User: The target is a secreted protein from Actinomycetes: MDAEIARVVQATGVAWDSMVRAFEAAGGAESSHADLAAAVHPLMVGSGVDNPGWWGQGATVAYEKQIGRRVTGQSSAGDFQVAASRTVDAKTTAGLAGDDSPAAVRDRVGAVITGDATVCLVGEPRVSDTPKRSYWRCSLEDGASLEVAVAPKNQTRVTVTLTVSDMVSAEQRETMRAVLKEILAGL

The starting nanobody, numbered sequentially, is: QVQLQQSGGGLVQAGGSLRLSCAASGRSISIYNTGWFRQAPGKEREFVGGIEPLDGSTTYADSVRGRFTISRDDAKATVYLQMNSLKPEDTAVYYCATRIGLFPFTSSTQKGIWGQGTQVTVSS

Co-folded model of the target and the binder:
């Protein structure tokens, strides 16, 4: 079973065959992406999942790949990830004066990301600390994961690293690389 | 914080053309999935067309394919909807919307930010 299909089935509890029947009843390969997404939407609502539109989009993309309508060329084996880093002033980064610890910087960067409505987070962010780094983590609407890691660089500076993991293509990775660099530049 | 400013609507006779603009503030537009949607009175908001980040691949609803064209000007942080051969059925409020994400912006149920809408009226 394709990993993307398995992810949708596991999250929603809807059998893939049920989703395929809905897509084909709407015309399958002869229907637009939008019409296919609309056809599977009632199954996502009926499953009780929090983000039915998001899961419907994922199911539609998976179906389009299965029928060869979306890029059927080489997708890289395994999951893709990307990271970008910036070394910044610990006291002034992310706009709030105050505590310059890695954990304080992590919290301010997390607040910047949470306040950006174009970054489509799902669920609550989770924080953790190790002796070397302070972390903030959250899921994205499309199933990928976003991580902020903050580590000391020197007496006044920290390195902020943003990582997105669990992407399904090199095209997604390169798009997200550009996004991460823009977020870092705004810190 | 990204905000979207729409412009370019109005009244036009059937067969005419209009160009709608959706200007982003605060960030490059090239990293977003941008979608155009429309809502006629008494109807649900429907997808019109979209443009993907970076390479600018476009997708259109069947009802507008061949008549509408989406383009992007990165220097002006603006996405355009060129509407040609307009029909009375195209009368609607048109919305642009953007999101950062791994999937195209093709459904009004996807998360993102929206412009305030622009009225397009096509008279017969």
């Amino acid at each position: 079973m394709d990993a993307e299909i398995a992810r949708v089935v596991q999250a929603t509890g809807v059998a893939w065959d049920s989703m395929v029947r809905a897509f084909e009843a709407a015309g399958g390969a002869e229907s637009s992406h939008a019409d296919l997404a609309a056809a599977v939407h009632p199954l996502m609502v009926g499953s009780g999942v929090d983000n039915p539109g998001w899961w419907g989009q994922g199911a539609t993309v998976a179906y389009e790949k299965q029928i060869g309508r979306r890029v059927t060329g080489q997708s890289s084996a395994g999951d893709f990830q990307v990271a970008a880093s910036r070394t910044v002033d610990a006291k002034t980064t992310a706009g709030l004066a105050g505590d310059d610890s890695p954990a304080a910087v992590r919290d301010r960067v997390g607040a910047v990301i949470t306040g950006d409505a174009t970054v489509c987070l799902v669920g609550e962010p989770r924080v953790s600390d190790t002796p070397k780094r302070s972390y903030w983590r959250c899921s994205l609407e499309d199933g990928a994961s976003l991580e902020v890691a903050v580590a000391p660089k020197n007496q006044t500076r920290v390195t902020v690293t943003l990582t997105v993991s669990d992407m399904v293509s090199a095209e997604q990775r390169e798009t997200m690389r550009a996004v991460l660099k823009e977020i870092l530049a705004g810190l | 914080q990204v905000q979207l400013q729409q412009s370019g609507g109005g009244l036009v006779q059937a067969g005419g053309s209009l160009r709608l603009s959706c200007a982003a503030s605060g960030r490059s537009i090239s990293i977003y999935n941008t979608g155009w949607f429309r809502q006629a009175p008494g109807k649900e908001r429907e997808f019109v067309g979209g443009i993907e980040p970076l390479d600018g691949s476009t997708t259109y609803a069947d009802s507008v394919r061949g008549r509408f064209t989406i383009s992007r000007d990165d220097a002006k942080a603006t996405v355009y909807l060129q509407m040609n051969s307009l029909k009375p059925e195209d009368t609607a409020v048109y919305y642009c919307a953007t999101r950062i994400g791994l999937f195209p912006f093709t459904s009004s149920t996807q998360k993102g930010i929206w412009g305030q809408g622009t009225q397009v009226t096509v008279s017969s």

Expert: All structures and outcomes here come from computation, not experiment.

User: In the first trial, does the binder mutation Ile113→Val hurt or help binding?

Expert: It is predicted to help, and this becomes the running best. Both side chains at this CDR3 position rest against the target's Ala117 and Thr118, so the contacts don't explain the gain.

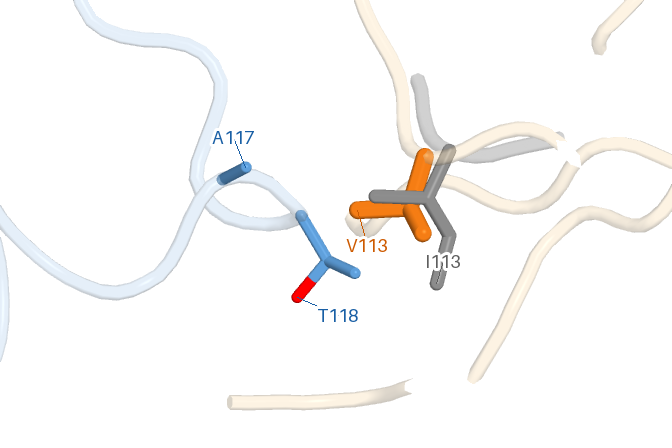
Ile113→Val, with the old side chain gray, the new one orange, and target Ala117 and Thr118 blue. Throughout, dashed lines are the polar contacts of just the one model drawn; the text goes by what most predictions agree on, which may be fewer bonds.

User: Is the binder worse than the running best after Val113→Ser?

Expert: Yes, it is predicted to bind worse, so valine stays. Serine only grazes target Ala117 and Thr118, suggesting that it is too small and polar to cover this patch as valine does.

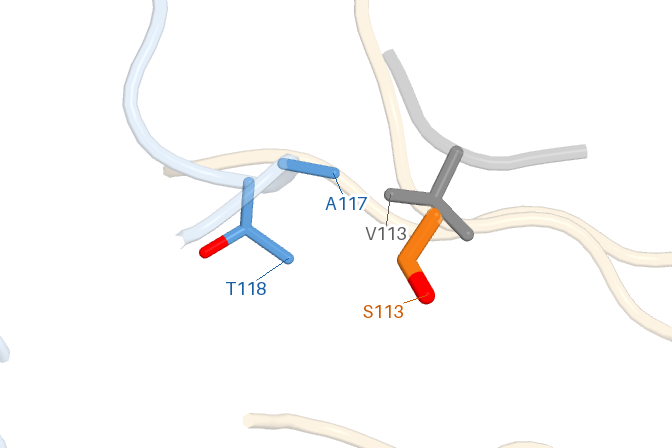
Val113→Ser beside target Ala117 and Thr118.

User: How does Ser28→Thr + Lys111→Ser + Val113→Ile alter the interaction?

Expert: The predicted interaction is essentially unaltered, and none is kept. In CDR1, threonine retains serine's hydrogen bond to target Glu182. In CDR3, Ser111 trades lysine's bond to the target's Leu121 backbone for another to Glu141, while Ile113 covers the same patch as valine. Opposing effects may cancel.

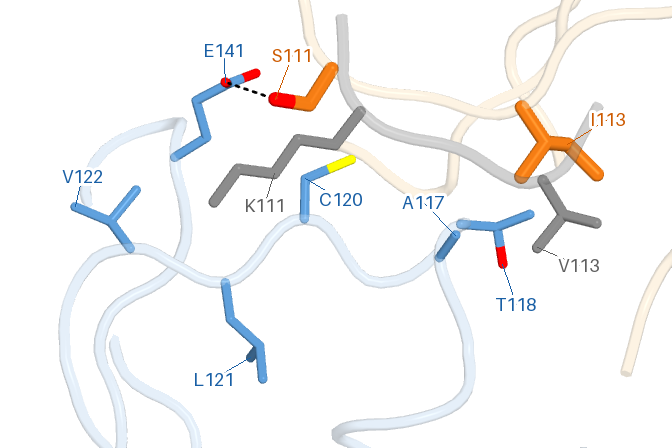
Lys111→Ser + Val113→Ile near target Ala117, Thr118, Leu121 and Glu141.

User: Could Gly101→His weaken the interaction?

Expert: Yes, it likely weakens it greatly. This CDR3 glycine scarcely reaches target Asp142, whereas histidine presses against it and forms a hydrogen bond. Those contacts don't explain the loss, though the ring may be too bulky here.

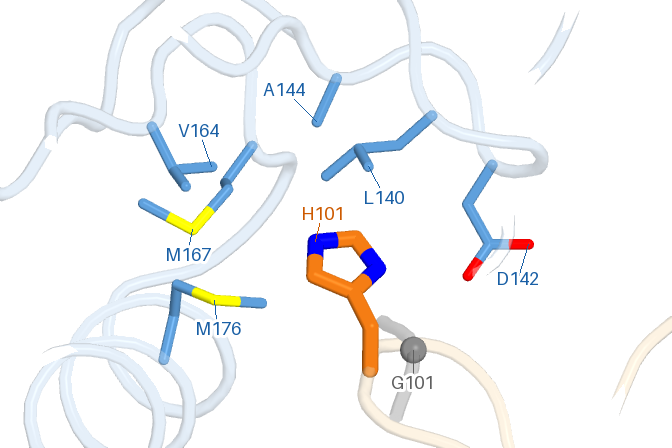
Gly101→His among target Leu140, Asp142 and Met167.

User: Does Ile100→Trp hurt or help?

Expert: It hurts predicted binding. In CDR3, isoleucine bonds backbone to backbone with target Thr118 and nestles against Met176 and Val179. Tryptophan keeps these and reaches target Val119, Leu146 and Ile183, but binder Arg99 loses its salt bridge to target Asp142. Fitting the large ring may displace the loop.

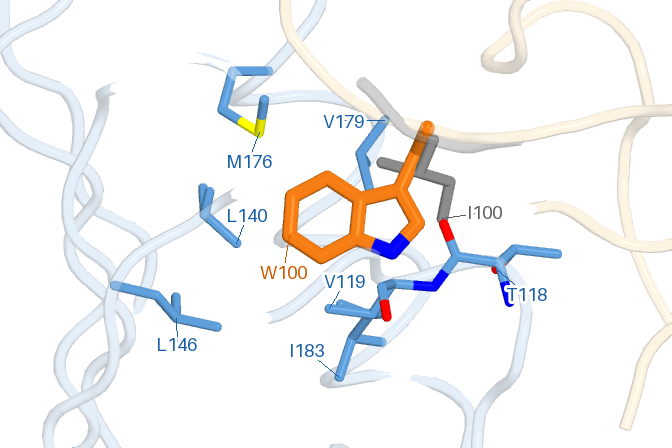
Ile100→Trp near target Thr118, Leu146 and Ile183, with the old binder laid onto the new pose.

User: Does Arg99→Ile make a worse binder?

Expert: Yes, it is predicted to bind far worse. This CDR3 arginine lies against target Cys120 and forms salt bridges with Glu141 and Asp142. The variant cannot be placed reliably, plausibly because isoleucine offers that acidic pair no positive charge.

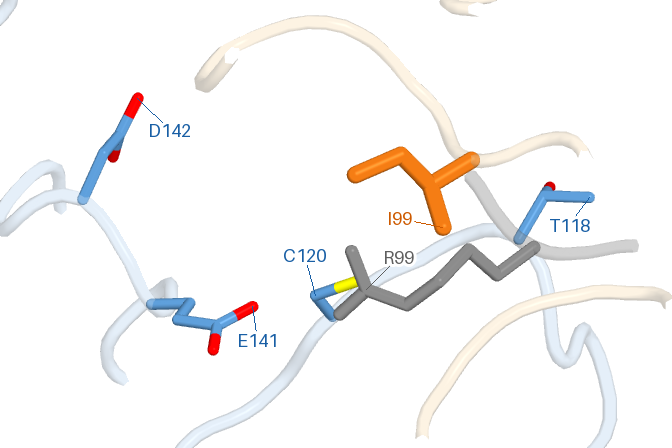
Arg99→Ile with target Cys120, Glu141 and Asp142.

User: How does Gly112→Ile change the interaction?

Expert: The modelled interaction is sharply diminished. This CDR3 glycine just brushes target Ala117 and Cys120, and no dependable binding arrangement emerges with isoleucine. The loop may need glycine's small size or backbone freedom.

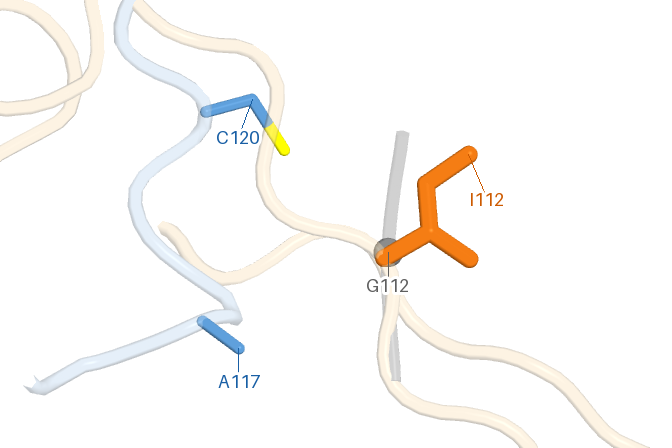
Gly112→Ile near target Ala117 and Cys120, with the variant laid onto the earlier pose.

User: Could Pro53→Gly + Ile100→Leu + Gln110→Gly weaken binding?

Expert: Yes, weaker binding is expected. The glycines give up the CDR2 proline's contact with target Thr175 and the CDR3 glutamine's faint one with Glu141. Leucine keeps the backbone bond but exchanges target Met176 for Val119. Binder Arg27 and Arg99 also lose salt bridges to target Asp116 and Asp142, respectively. No single mutation can be blamed.

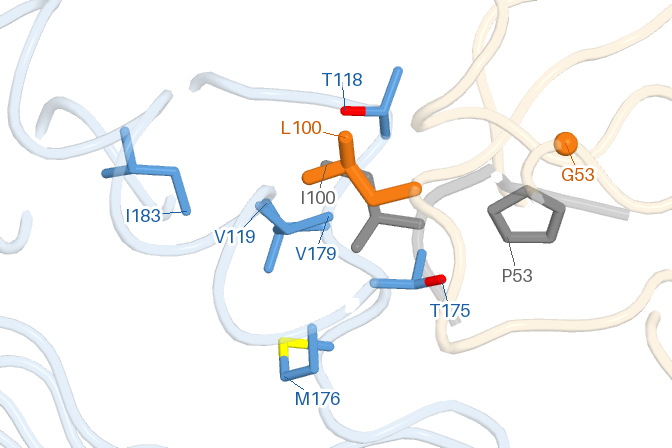
Pro53→Gly + Ile100→Leu near target Val119, Thr175 and Met176.

User: Does Ile31→Leu help or hurt?

Expert: Neither, by prediction, so isoleucine stays. Both CDR1 side chains meet target Val179 and Glu182, and the similarly hydrophobic leucine adds Ala178 without evident benefit.

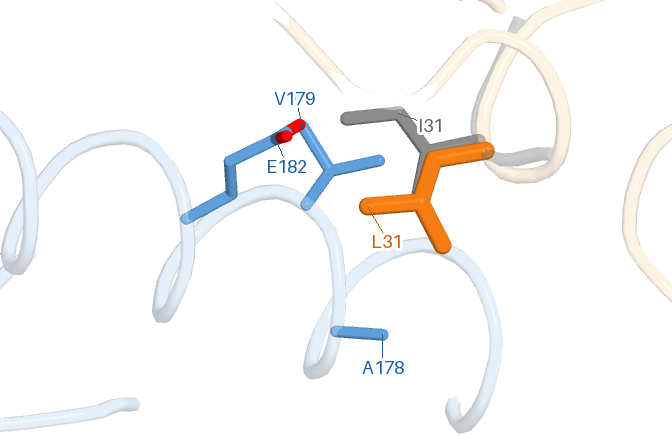
Ile31→Leu beside target Ala178, Val179 and Glu182.

User: Is the binder worse after Ser28→Tyr?

Expert: Yes, its computed binding is worse. Serine hydrogen-bonds to target Glu182, while tyrosine merely leans on it. A carboxylate is probably better served by the bond than by a neighbouring ring.

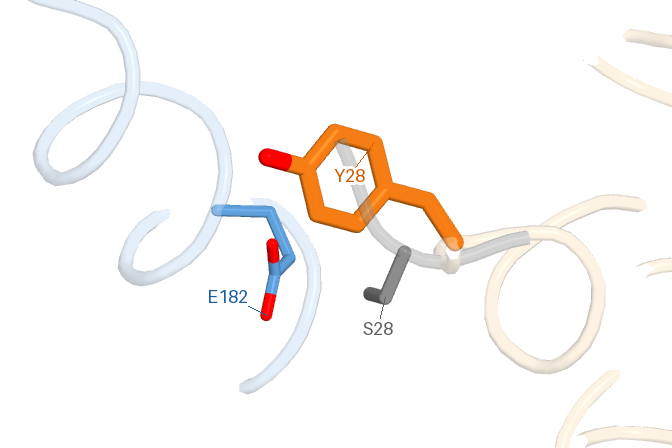
Ser28→Tyr beside target Glu182.

User: What does Gly101→Ser do to the interaction?

Expert: The predicted interaction is enhanced, and Ser101 joins the running best. Like glycine, it hardly meets target Asp142. Binder Leu102 gains contact with target Met176, while binder Lys111 loses a backbone bond to target Glu141. A small side chain may settle the loop favorably, but the cause is unclear.

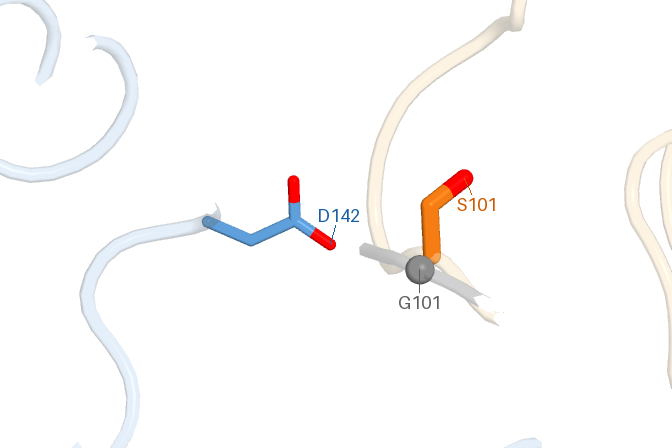
Gly101→Ser near target Asp142, with the old binder laid onto the new pose.

User: Could Ile31→Thr weaken the interaction?

Expert: Yes, it likely does, so the running best stands. Threonine keeps contact with target Ala178 and hydrogen-bonds to Glu182, but no longer reaches Val179. In the model, the new bond apparently fails to repay the lost hydrophobic packing.

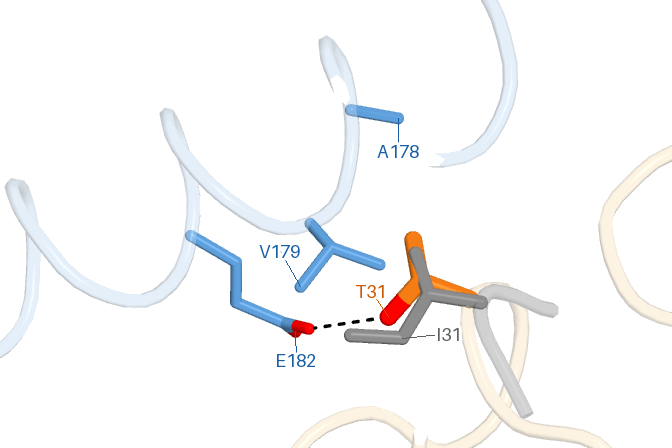
Ile31→Thr beside target Ala178, Val179 and Glu182.

User: Does Ile31→Thr + Tyr32→Arg + Phe103→Lys hurt or help?

Expert: It helps predicted binding, and all three are carried forward. In CDR1, tyrosine simply rests on target Thr118; arginine adds a hydrogen bond there and salt bridges to Asp116 and Glu182. Threonine again bonds to target Glu182. In CDR3, lysine keeps phenylalanine's contact with target Asp142 but drops Ala38 and His41, and binder Ser101 now bonds to that aspartate. Since Thr31 alone hurts, positive charge near the target's acids plausibly drives the gain, though neither basic residue is tested separately.

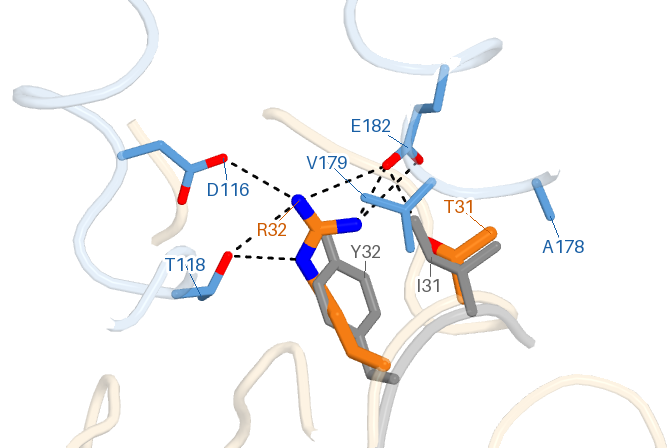
Ile31→Thr + Tyr32→Arg near target Asp116, Thr118 and Glu182.

User: Is the binder worse after Ser101→His + Leu102→Glu + Val113→Thr?

Expert: Yes, it is expected to bind far worse. Histidine loses serine's hydrogen bond to target Asp142. Glutamate puts negative charge beside that aspartate and forfeits leucine's contact with target Met176 and backbone bond to Gln172. Threonine only skims target Ala117 and Thr118. Any of these could contribute.

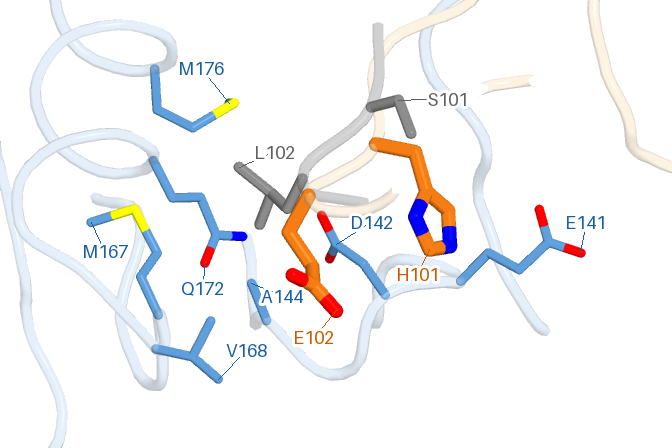
Ser101→His + Leu102→Glu among target Asp142, Gln172 and Met176.

User: How does Val113→Ser alter the interaction in the current running best?

Expert: The computed interaction is diminished. As before, serine gives up most of valine's contact with target Ala117 and Thr118, and binder Arg99 loses its salt bridge to target Asp142.

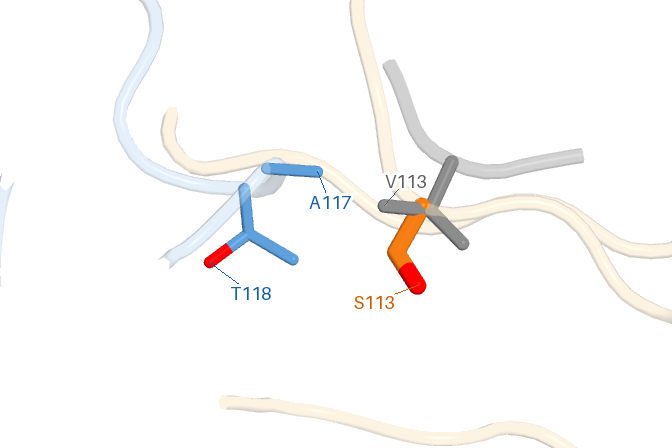
Val113→Ser beside target Ala117 and Thr118.

User: Could Ile100→Leu alone weaken binding?

Expert: Unlikely; predicted binding stays similar, and isoleucine remains. Leucine preserves the backbone bond to target Thr118 and the packing against Val119, Met176 and Val179. That seems to suffice, even though binder Arg99 and Ser101 lose their bonds to target Asp142.

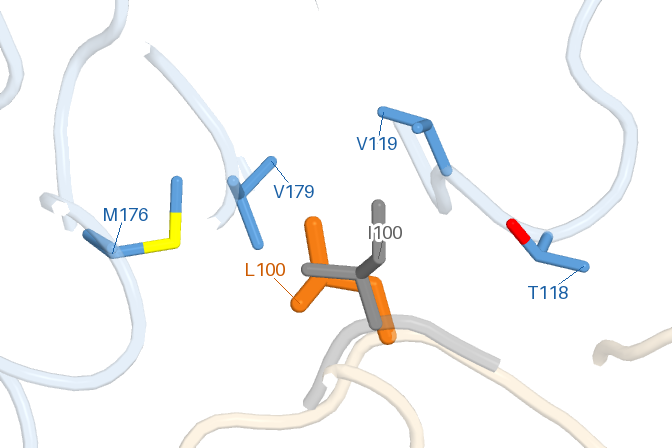
Ile100→Leu among target Thr118, Val119, Met176 and Val179.

User: Does Thr31→Asp hurt or help?

Expert: It is predicted to hurt badly. Threonine touches target Ala178 and bonds to Glu182, whereas the variant has no trustworthy placement. Aspartate probably repels that glutamate.

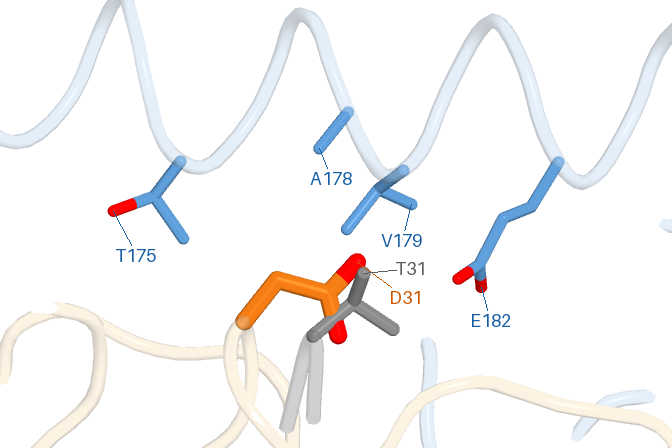
Thr31→Asp with target Ala178, Val179 and Glu182.

User: Is the binder worse after Lys111→Ser?

Expert: No, it is predicted to bind better, and the mutation is kept. Serine loses lysine's bond to the target's Leu121 backbone but retains the Cys120 contact and the backbone bond to Glu141. It adds a hydrogen bond to that glutamate, and binder Lys103 gains a backbone bond to target Asp142. A short polar side chain may seat CDR3 better against this loop.

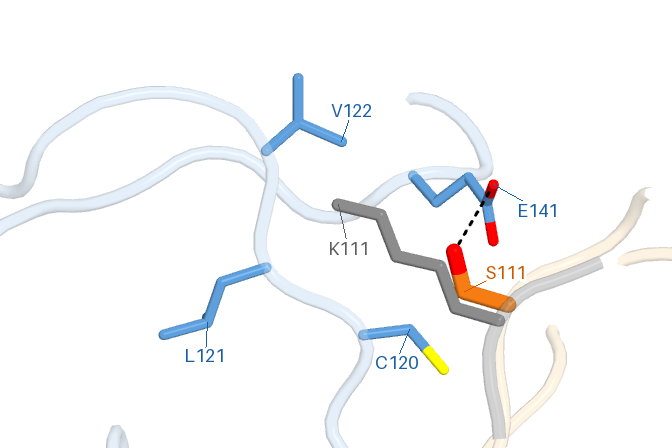
Lys111→Ser near target Cys120, Leu121 and Glu141.

User: Which design is best overall?

Expert: The one carrying Ile31→Thr + Tyr32→Arg + Gly101→Ser + Phe103→Lys + Lys111→Ser + Ile113→Val, predicted to bind far better than the start: QVQLQQSGGGLVQAGGSLRLSCAASGRSISTRNTGWFRQAPGKEREFVGGIEPLDGSTTYADSVRGRFTISRDDAKATVYLQMNSLKPEDTAVYYCATRISLKPFTSSTQSGVWGQGTQVTVSS

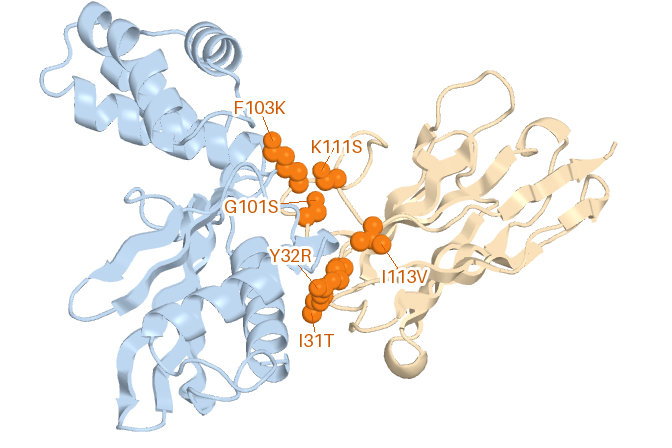
The final complex, with the target pale blue, the binder pale orange and the changed side chains as orange spheres.

User: What does this target want from a binder?

Expert: The predictions favor hydrophobic packing flanked by partners for the target's acids. Binder position 100 suits isoleucine or leucine, bonding through its backbone to target Thr118 and lying against Val119, Met176 and Val179. Binder Leu102 also meets that methionine, and binder Val113 covers target Ala117 and Thr118.

On one side, binder Arg99 pairs with target Glu141 and Asp142, supported by small hydrogen-bonding serines at binder positions 101 and 111. On the other, binder Arg27 and Arg32 pair with target Asp116, and binder Arg32 and Thr31 engage target Glu182. The binder's Thr31, Arg32 and Lys103 are supported only as a set.

The predictions disfavor removing the binder's Arg99, placing large rings at 28, 100 or 101, adding bulk at Gly112, or using serine at 113. They also disfavor acidic side chains facing the target's acids, at binder position 31 and possibly 102.